# Reshaping an antibody Fv against a sulfur carrier subunit

Target, the molybdopterin synthase sulfur carrier subunit from Ktedonobacterales: MSDPVKVTATLRLPSTLSAYSGGKSQITVEAATVEQLLDALHKEHPLVWERLCTEQGAIREHVRIFVNNQLISGDEGLKTVLQPGQEVIVLPTTFNV

Starting Fv: VH: QVQLQESGPGLVKPSETLSLTCAVSGHAIDPNYVWGWIRQPPGRGLEWIGSIFASGRTFTNPSLKSRATISVDTSKNQFSLKLNSVTAADTAVYYCARIMLKGIAIDYWGQGTLVTVSS VL: DIQLTQSPSFLSASVGDRVTIICRASQGILESLAWYQQKPGKAPKLLIYAADILQSGVPSRFSGSGSGTEFTLTISSLQPEDFATYYCQQAYNSQLTFGQGTKVEIK

Modelled complex:
């Protein structure tokens, strides 16, 4: 499979994280997959990244990341390919599943 | 097109069991959504009865926990409600629902079916 | 258990008015709040989820705000099709709870 093409993705942040993005509720990154989005976030917005991910690169347990309505979890979720104009939504975990 | 359609008896006698099925079309019952039952007595507000994951794990309104059972059959793309020992207070329009994990909000509702509890 | 109380329970307004409906939670629920519109004889329709995210296909005159315990639904310029009952809903504690509803009627 050829490498996925990077797209402009919008990351929507909850109000609890806006302080770490300079007050913005949305930020944009170029990425082809969720993993690349998190890597770009680590480079370009390290304070946001630190609130989303552990030092090992795993998504923190109090954070949920969605692409459309798909909850991103585990190595399979990190490989999710992003489509142009897709919104990636970060929400706090408020629901025990 | 996602569609949810309730089916079941519209009239149930007191002390008997109310039984409804929701047929889902246009999308599979999958782990990315939660599937729920909500009711609305005539002229009144909305009350959540309970929800089920594709895995079969359920959450139920504590006020109905002893009487309500929710089940799912992913091979038929359906989920169901049974409510035991009904009374006139259980007369309501019953809705099935698809619940998004993001925000835990209902993005598709069935059209609703009136269930009347009467002798 | 978390209770939601809407204010007002009833509102009379004219086309073009700015309408504001408040939902208060009995404890903090972060952003875990949705708003629904229901017309007589119809199922509810999702307007807003996660406090301020507009559902696809919902007109931009609807907006939501708030976090914690107080949330607001705003209709910037009321249209004839907006006369309906509005409900807030939370799911912070793995239970869904609805507000008692706010009926918006034509003046």
């Amino acid at each position: 499979m050829s490498d996925p093409v990077k797209v402009t993705a919008t990351l929507r942040l909850p109000s609890t994280l806006s302080a770490y993005s300079g007050g913005k509720s949305q930020i944009t990154v170029e990425a082809a997959t969720v993993e690349q989005l998190l890597d770009a976030l680590h480079k370009e917005h390290p304070l946001v990244w630190e609130r989303l991910c552990t030092e090992q690169g795993a998504i923190r347990e109090h954070v949920r990341i969605f692409v459309n309505n798909q909850l991103i979890s585990g190595d399979e979720g990190l490989k999710t390919v992003l489509q142009p104009g897709q919104e990636v939504i970060v929400l706090p975990t408020t629901f025990n599943v | 097109q996602v569609q949810l359609q309730e089916s079941g008896p519209g009239l149930v006698k007191p002390s008997e069991t109310l039984s409804l099925t929701c047929a889902v079309s246009g999308h599979a019952i999958d782990p990315n959504y939660v599937w729920g039952w909500i009711r609305q007595p005539p002229g009144r507000g909305l009350e959540w009865i309970g929800s089920i994951f594709a895995s079969g794990r359920t959450f139920t309104n504590p006020s109905l926990k002893s009487r309500a059972t929710i089940s799912v059959d992913t091979s038929k793309n359906q989920f169901s409600l049974k409510l035991n020992s009904v009374t006139a207070a259980d007369t309501a329009v019953y809705y099935c629902a698809r619940i998004m994990l993001k925000g835990i909000a209902i993005d598709y509702w069935g059209q609703g079916t009136l269930v009347t509890v009467s002798s | 258990d978390i209770q939601l109380t809407q204010s007002p329970s009833f509102l009379s307004a004219s086309v073009g008015d700015r309408v504001t409906i408040i939902c208060r939670a009995s404890q903090g629920i972060l952003e875990s709040l949705a708003w629904y519109q229901q017309k007589p004889g119809k199922a509810p329709k999702l307007l807003i989820y996660a406090a301020d995210i507009l559902q696809s296909g919902v007109p931009s005159r609807f907006s939501g705000s708030g976090s914690g315990t107080e949330f607001t639904l705003t209709i910037s310029s009321l249209q004839p099709e907006d006369f309906a009952t509005y409900y807030c809903q939370q799911a912070y504690n793995s239970q869904l709870t609805f507000g008692q509803g706010t009926k918006v009627e034509i003046k």

The site comprised target strand residues Arg12, Arg64, Phe66, Ile89, Leu91 and Pro92, loop residues Pro14 and Asn68 to Leu71, and the tail from Thr93 to Val97. The starting heavy chain lay against target Phe66, Asn69, Phe95 and Val97, while the light chain reached from Arg12 to the tail. Each chain is numbered sequentially.

Nothing here was measured: all structures and outcomes are computed predictions.

## 1. Heavy-chain Ile104Phe

Ile104Phe increased predicted affinity over the starting Fv. Both side chains rested against target Phe95, and in this arrangement a flat ring may have met it better than a branched chain did. This design became the current lead.

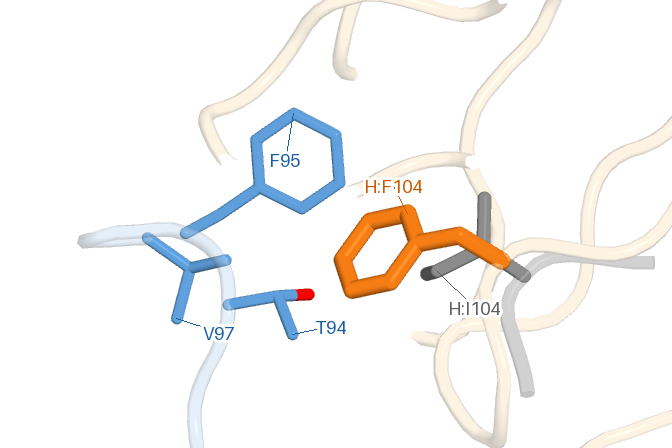
Heavy-chain Ile104Phe near target Thr94, Phe95 and Val97, with the old side chain gray, the new one orange and the target blue. Here and below, any dashes link polar atoms that lie close in one sampled model; a bond that most other predictions lack is treated as absent in the text.

## 2. Heavy-chain Lys102Trp + light-chain Ser94Met

This pair scored far below the current lead and was dropped. Lys102 had lain against target Phe66 and hydrogen-bonded to Asn69 and the Asn68 backbone, while Ser94 had touched target Phe95. No reliable complex emerged. A rigid indole probably could not replace lysine's flexible stem and polar tip, though the larger methionine may also have interfered.

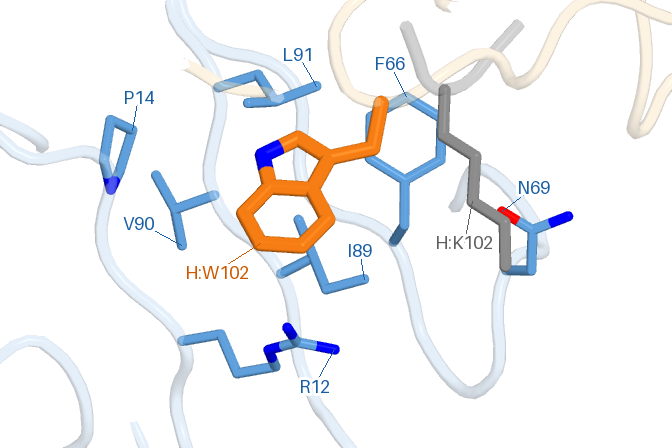
Heavy-chain Lys102Trp beside target Phe66, Asn69 and Leu91.

## 3. Heavy-chain Phe53Thr + Phe104Gly

Predicted affinity rose sharply with Phe53Thr + Phe104Gly. Thr53 gave up the contact with target Val97, and Gly104 only grazed target Phe95. However, heavy-chain Val34 now met both residues and heavy-chain Phe59 reached Val97, while light-chain Ser94 left Phe95.

Removing the rings apparently let the tail settle against different partners, a better arrangement than the one Phe104 had improved. Neither substitution could be credited alone, and both entered the current lead.

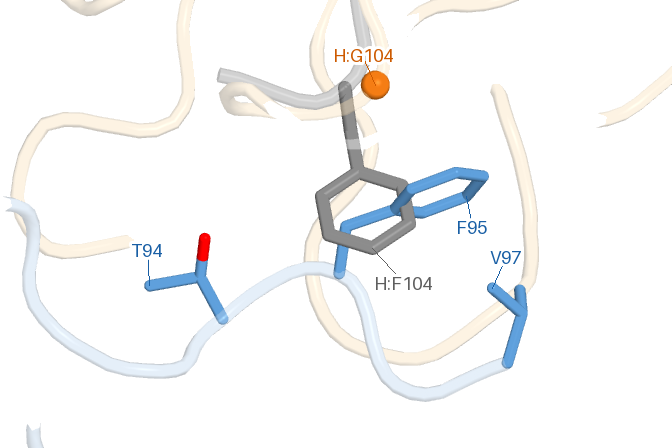
Heavy-chain Phe104Gly near target Thr94, Phe95 and Val97.

## 4. Heavy-chain Phe59Tyr + light-chain Asp52Gly

Together these left predicted affinity essentially unchanged. Tyr59 covered target Val97 as phenylalanine had. Gly52 lost aspartate's salt bridge and backbone hydrogen bond with target Arg12, and light-chain Ser32 lost its hydrogen bond to target Thr94. Either these bonds added little or tyrosine offset their loss. The current lead was retained.

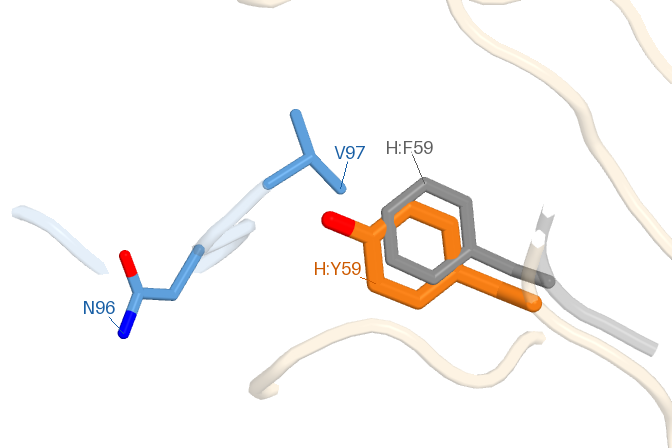
Heavy-chain Phe59Tyr beside target Asn96 and Val97.

## 5. Light-chain Ser32Asp + Tyr92Met

Ser32Asp + Tyr92Met was expected to hurt binding severely and was discarded. Ser32 had hydrogen-bonded to target Thr94; Asp32 bonded to both Thr93 and Thr94, and Met92 kept tyrosine's contact with Thr94. Light-chain Ser94 also gained a bond to the target Asn96 backbone, but heavy-chain Leu101 lost target Phe95. The new bonds may not have repaid the cost of burying a carboxylate and loosening nonpolar packing.

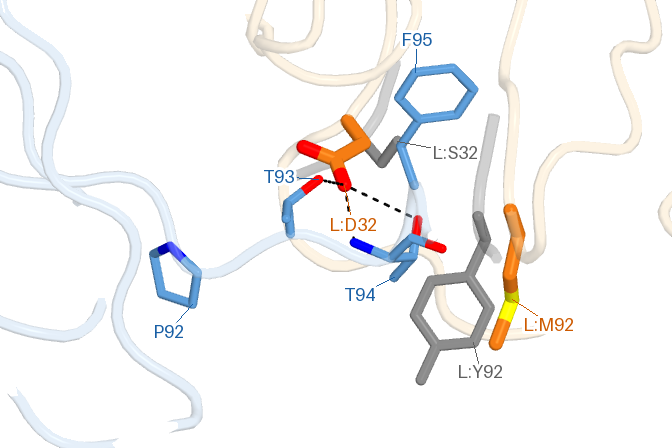
Light-chain Ser32Asp + Tyr92Met along target Pro92 to Phe95.

## 6. Light-chain Asp52Lys + Ala91Leu + Leu96Tyr

The triple substitution caused a steep fall in predicted affinity. Ala91 had sat against target Phe95, with Leu96 just within reach, so enlarging both could have crowded that ring. Lys52 also put a positive charge where aspartate had paired with target Arg12. Without a dependable pose these explanations remained tentative, and the current lead stood.

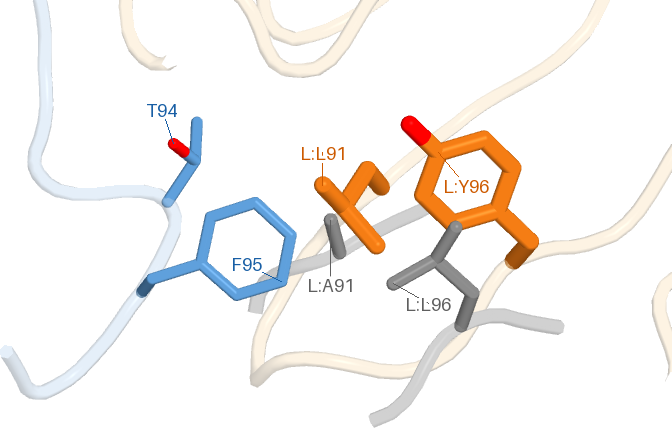
Light-chain Ala91Leu + Leu96Tyr near target Thr94 and Phe95.

## 7. Light-chain Asn93Ser

Asn93Ser alone scored well below the current lead and was rejected. Serine preserved the backbone-to-backbone hydrogen bond with target Thr94. Elsewhere, heavy-chain Lys102 lost target Leu91, and light-chain Ser32 lost its bond to Thr94, as it had without penalty in design 4. These shifts did not readily explain so large a drop; asparagine may have helped shape CDR-L3.

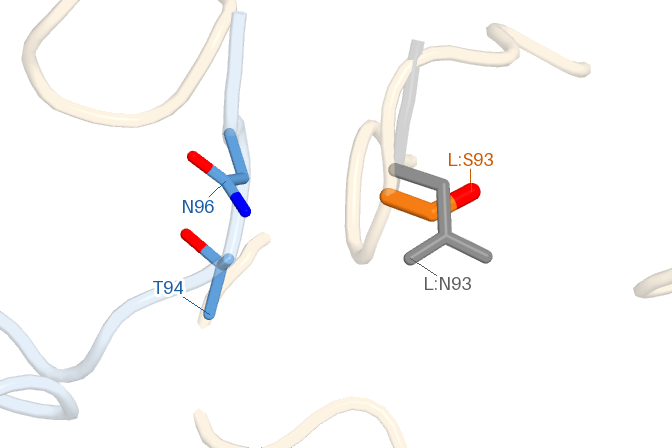
Light-chain Asn93Ser beside target Thr94 and Asn96.

## 8. Light-chain Asp52Gly

On its own, Asp52Gly made no appreciable difference to predicted affinity. The salt bridge and backbone hydrogen bond with target Arg12 again gave way to a marginal contact. The ion pair therefore seemed dispensable, perhaps because water competes well for such charges. The current lead kept Asp52.

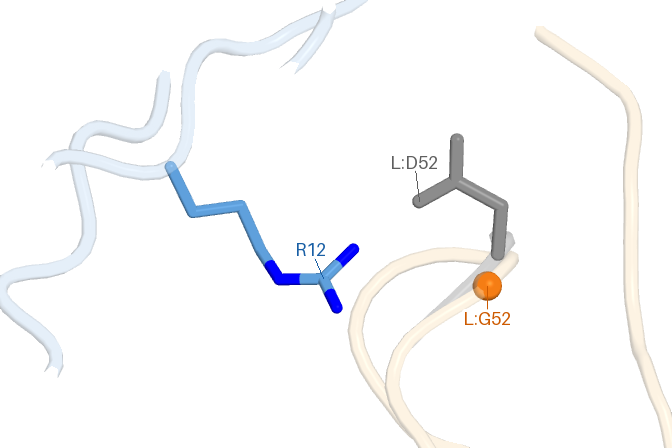
Light-chain Asp52Gly next to target Arg12.

## 9. Heavy-chain Tyr33Phe + Phe59Tyr + light-chain Gln95Arg

This combination was expected to help binding, and it became the current lead. Phe33 stayed against target Asn69 without tyrosine's hydrogen bond, and Tyr59 stayed against target Val97. Neither glutamine nor arginine at light-chain position 95 held a lasting target contact, and heavy-chain Leu101 lost target Leu71. The contacts did not account for the gain, and no single substitution could claim it.

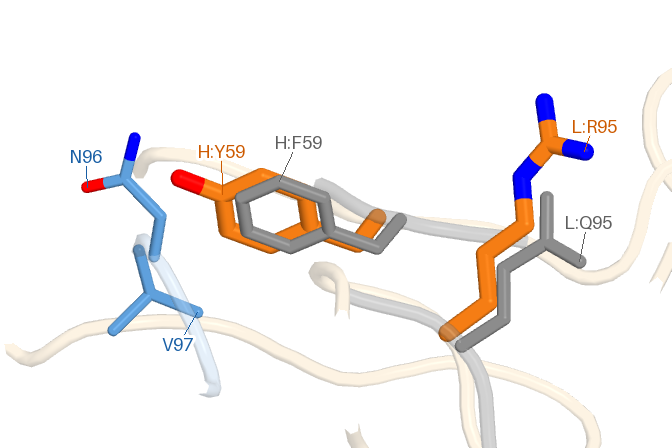
Heavy-chain Phe59Tyr and light-chain Gln95Arg, with target Asn96 and Val97.

## 10. Heavy-chain Tyr59Gly + Leu101Phe + Gly104Leu

Predicted affinity decreased greatly with these three, and none was kept. Tyr59 had covered target Val97, Leu101 had bridged target Phe66 and Phe95, and Gly104 had left space beside Phe95. The complex could no longer be placed with confidence. Stripping cover from Val97 while adding bulk around Phe95 plausibly unseated the tail.

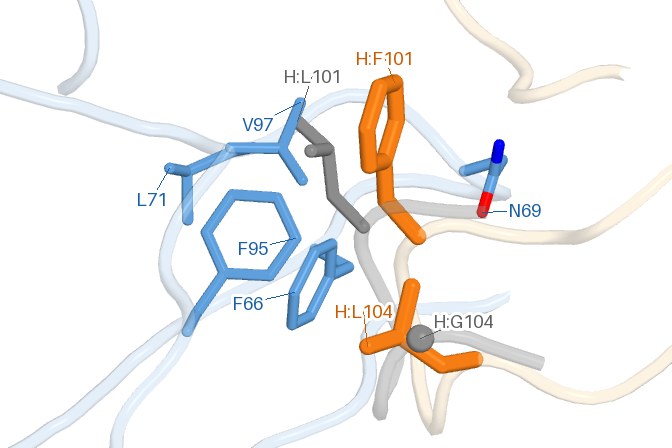
Heavy-chain Leu101Phe + Gly104Leu among target Phe66, Asn69, Leu71, Phe95 and Val97.

## 11. Light-chain Glu31Asp + Ala91Gly + Tyr92Asp

This design scored far below the current lead and was set aside. Asp31 traded glutamate's contact with target Pro92 for contact with Pro14 and hydrogen bonds to Ser15. Ala91 and Tyr92 had packed against target Phe95 and Thr94, respectively, and both had bonded to the Phe95 backbone; their replacements merely brushed the tail. Light-chain Asp52 also lost its backbone bond with target Arg12. The weakened hold on the tail probably outweighed the new polar contacts.

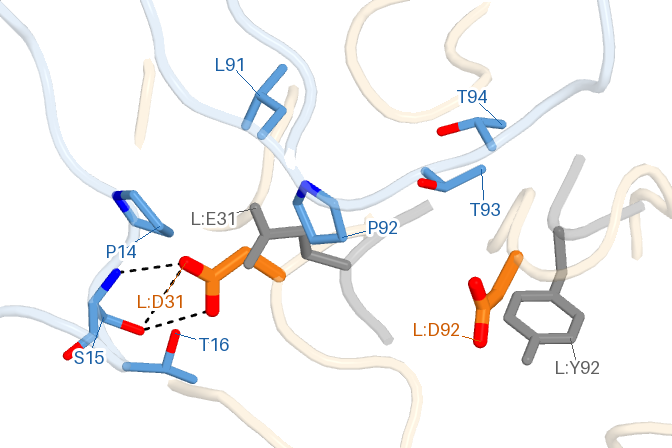
Light-chain Glu31Asp + Tyr92Asp near target Pro14, Ser15 and Pro92 to Thr94.

## 12. Heavy-chain Ile99Val + Leu101Arg

A large decrease in predicted affinity followed Ile99Val + Leu101Arg, so the current lead remained. Both original residues had packed against target Phe95, and Leu101 against Phe66 too. No trustworthy pose was obtained. Valine shortened one nonpolar support, while arginine brought a charge that this aromatic patch was probably ill suited to bury.

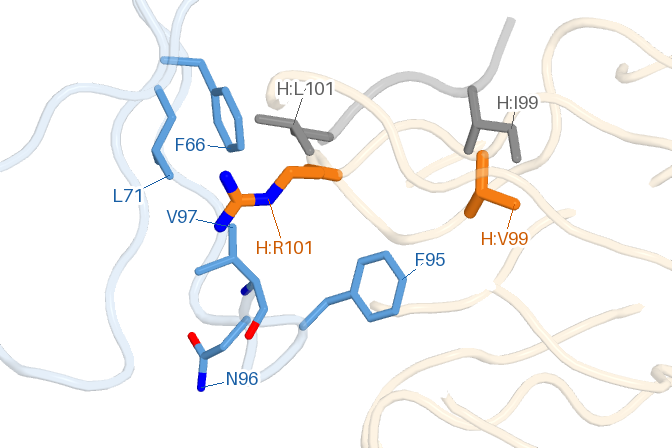
Heavy-chain Ile99Val + Leu101Arg near target Phe66, Leu71, Phe95 and Val97.

## 13. Heavy-chain Tyr59Phe + light-chain Ile29Ser + Asp52Ser

These substitutions were expected to hurt considerably and were not carried forward. Phe59 still met target Val97, Ser29 lost isoleucine's faint contact with target Thr94, and Ser52 lost the bonds to target Arg12.

Heavy-chain Leu101 gained target Leu71 and Val97, and heavy-chain Arg57 bonded to the target Asn96 backbone. Meanwhile heavy-chain Val34 and Lys102 and light-chain Leu30 lost target Val97, Leu91 and Thr94, respectively. Since earlier changes at positions 52 and 59 had been tolerated, suspicion fell on Ile29, which may have braced CDR-L1, though it was not tested alone.

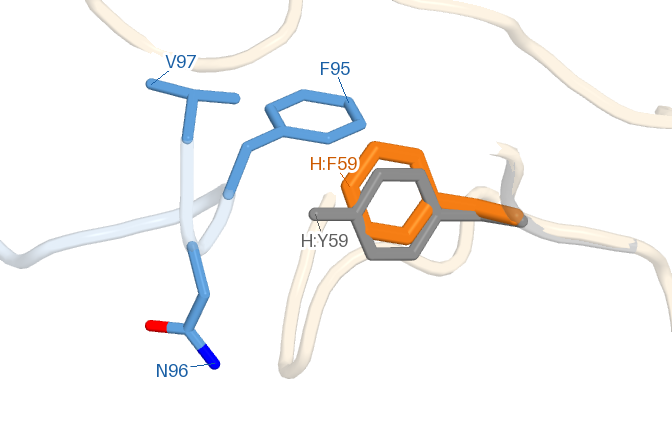
Heavy-chain Tyr59Phe near target Phe95, Asn96 and Val97, with the old binder laid onto the new pose.

## 14. Heavy-chain Phe33Ser + light-chain Ser32Ala + Tyr92Arg

Here predicted affinity decreased, and the current lead was kept. Ser33 no longer reached target Asn69. Ala32 and Arg92 still touched target Thr94, but Ala32 could not form serine's hydrogen bond. The backbone bonds from light-chain positions 91 and 92 to target Phe95 disappeared, as did the contact of light-chain Glu31 with target Pro92. A new backbone bond from light-chain Asn93 to Thr94, and heavy-chain Leu101's return to target Leu71, apparently did not compensate.

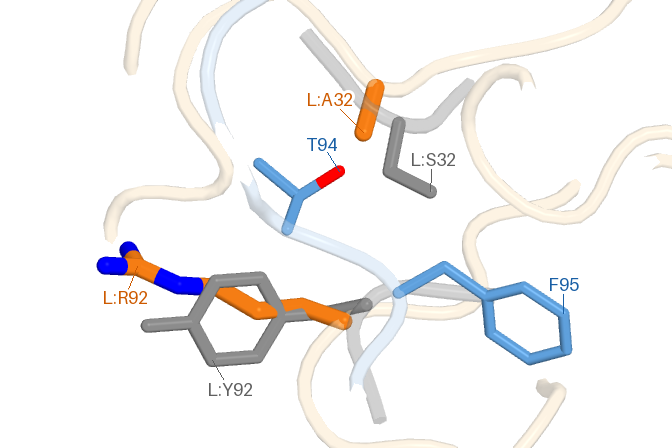
Light-chain Ser32Ala + Tyr92Arg beside target Thr94 and Phe95.

## 15. Heavy-chain Ile99Gly + Gly103Lys

Ile99Gly + Gly103Lys scored far below the current lead and was abandoned. Ile99 had supported target Phe95, and Gly103 had lain close to target Leu91, Thr94 and Phe95. The pose became uncertain, possibly because one substitution opened a cavity while the other forced a long, charged chain into a narrow gap.

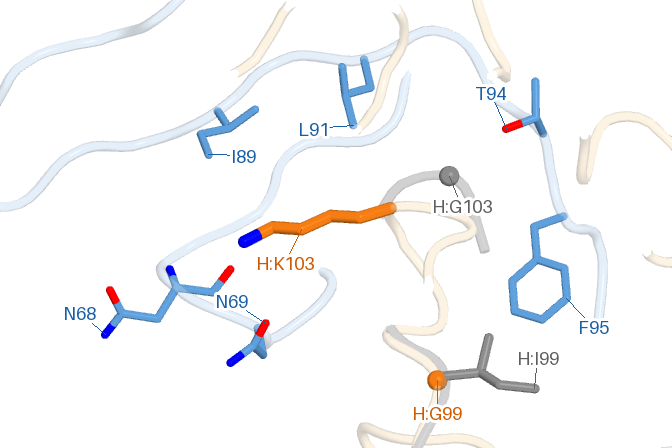
Heavy-chain Ile99Gly + Gly103Lys laid onto the earlier design's pose, near target Asn69, Leu91, Thr94 and Phe95.

## The resulting Fv

Design 9 was the best overall, with a confidently modelled interface and much higher predicted affinity than the starting Fv. It carried heavy-chain Tyr33Phe + Phe53Thr + Phe59Tyr + Ile104Gly and light-chain Gln95Arg.

Final sequence: VH: QVQLQESGPGLVKPSETLSLTCAVSGHAIDPNFVWGWIRQPPGRGLEWIGSITASGRTYTNPSLKSRATISVDTSKNQFSLKLNSVTAADTAVYYCARIMLKGGAIDYWGQGTLVTVSS VL: DIQLTQSPSFLSASVGDRVTIICRASQGILESLAWYQQKPGKAPKLLIYAADILQSGVPSRFSGSGSGTEFTLTISSLQPEDFATYYCQQAYNSRLTFGQGTKVEIK

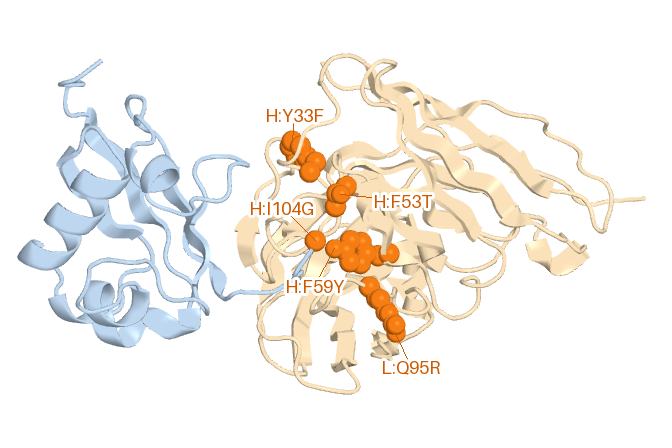
The final complex, with the target pale blue, the binder pale orange and side chains that differ from the start as orange spheres.

## What this target wants

The predictions favored a roomy, nonpolar cradle for target Phe95 and Val97: aliphatic heavy-chain Val34, Ile99 and Leu101, an aromatic ring at heavy-chain 59, and small residues at heavy-chain 53, 103 and 104 and light-chain 91. Light-chain Ser32 and Tyr92 held target Thr94, with the backbone of light-chain 91 and 92 bonding to Phe95. Around target Phe66, Asn68 and Asn69, the favored partners were the long, polar-tipped heavy-chain Lys102 and a ring at heavy-chain 33.

The models argued against crowding Phe95, removing its nonpolar supports, adding charge beside the tail, or shortening light-chain Asn93 to serine. Apart from the last, these warnings rested on combined substitutions. The salt bridge to target Arg12 appeared optional, and extra hydrogen bonds did not rescue predicted affinity when packing around the tail was lost.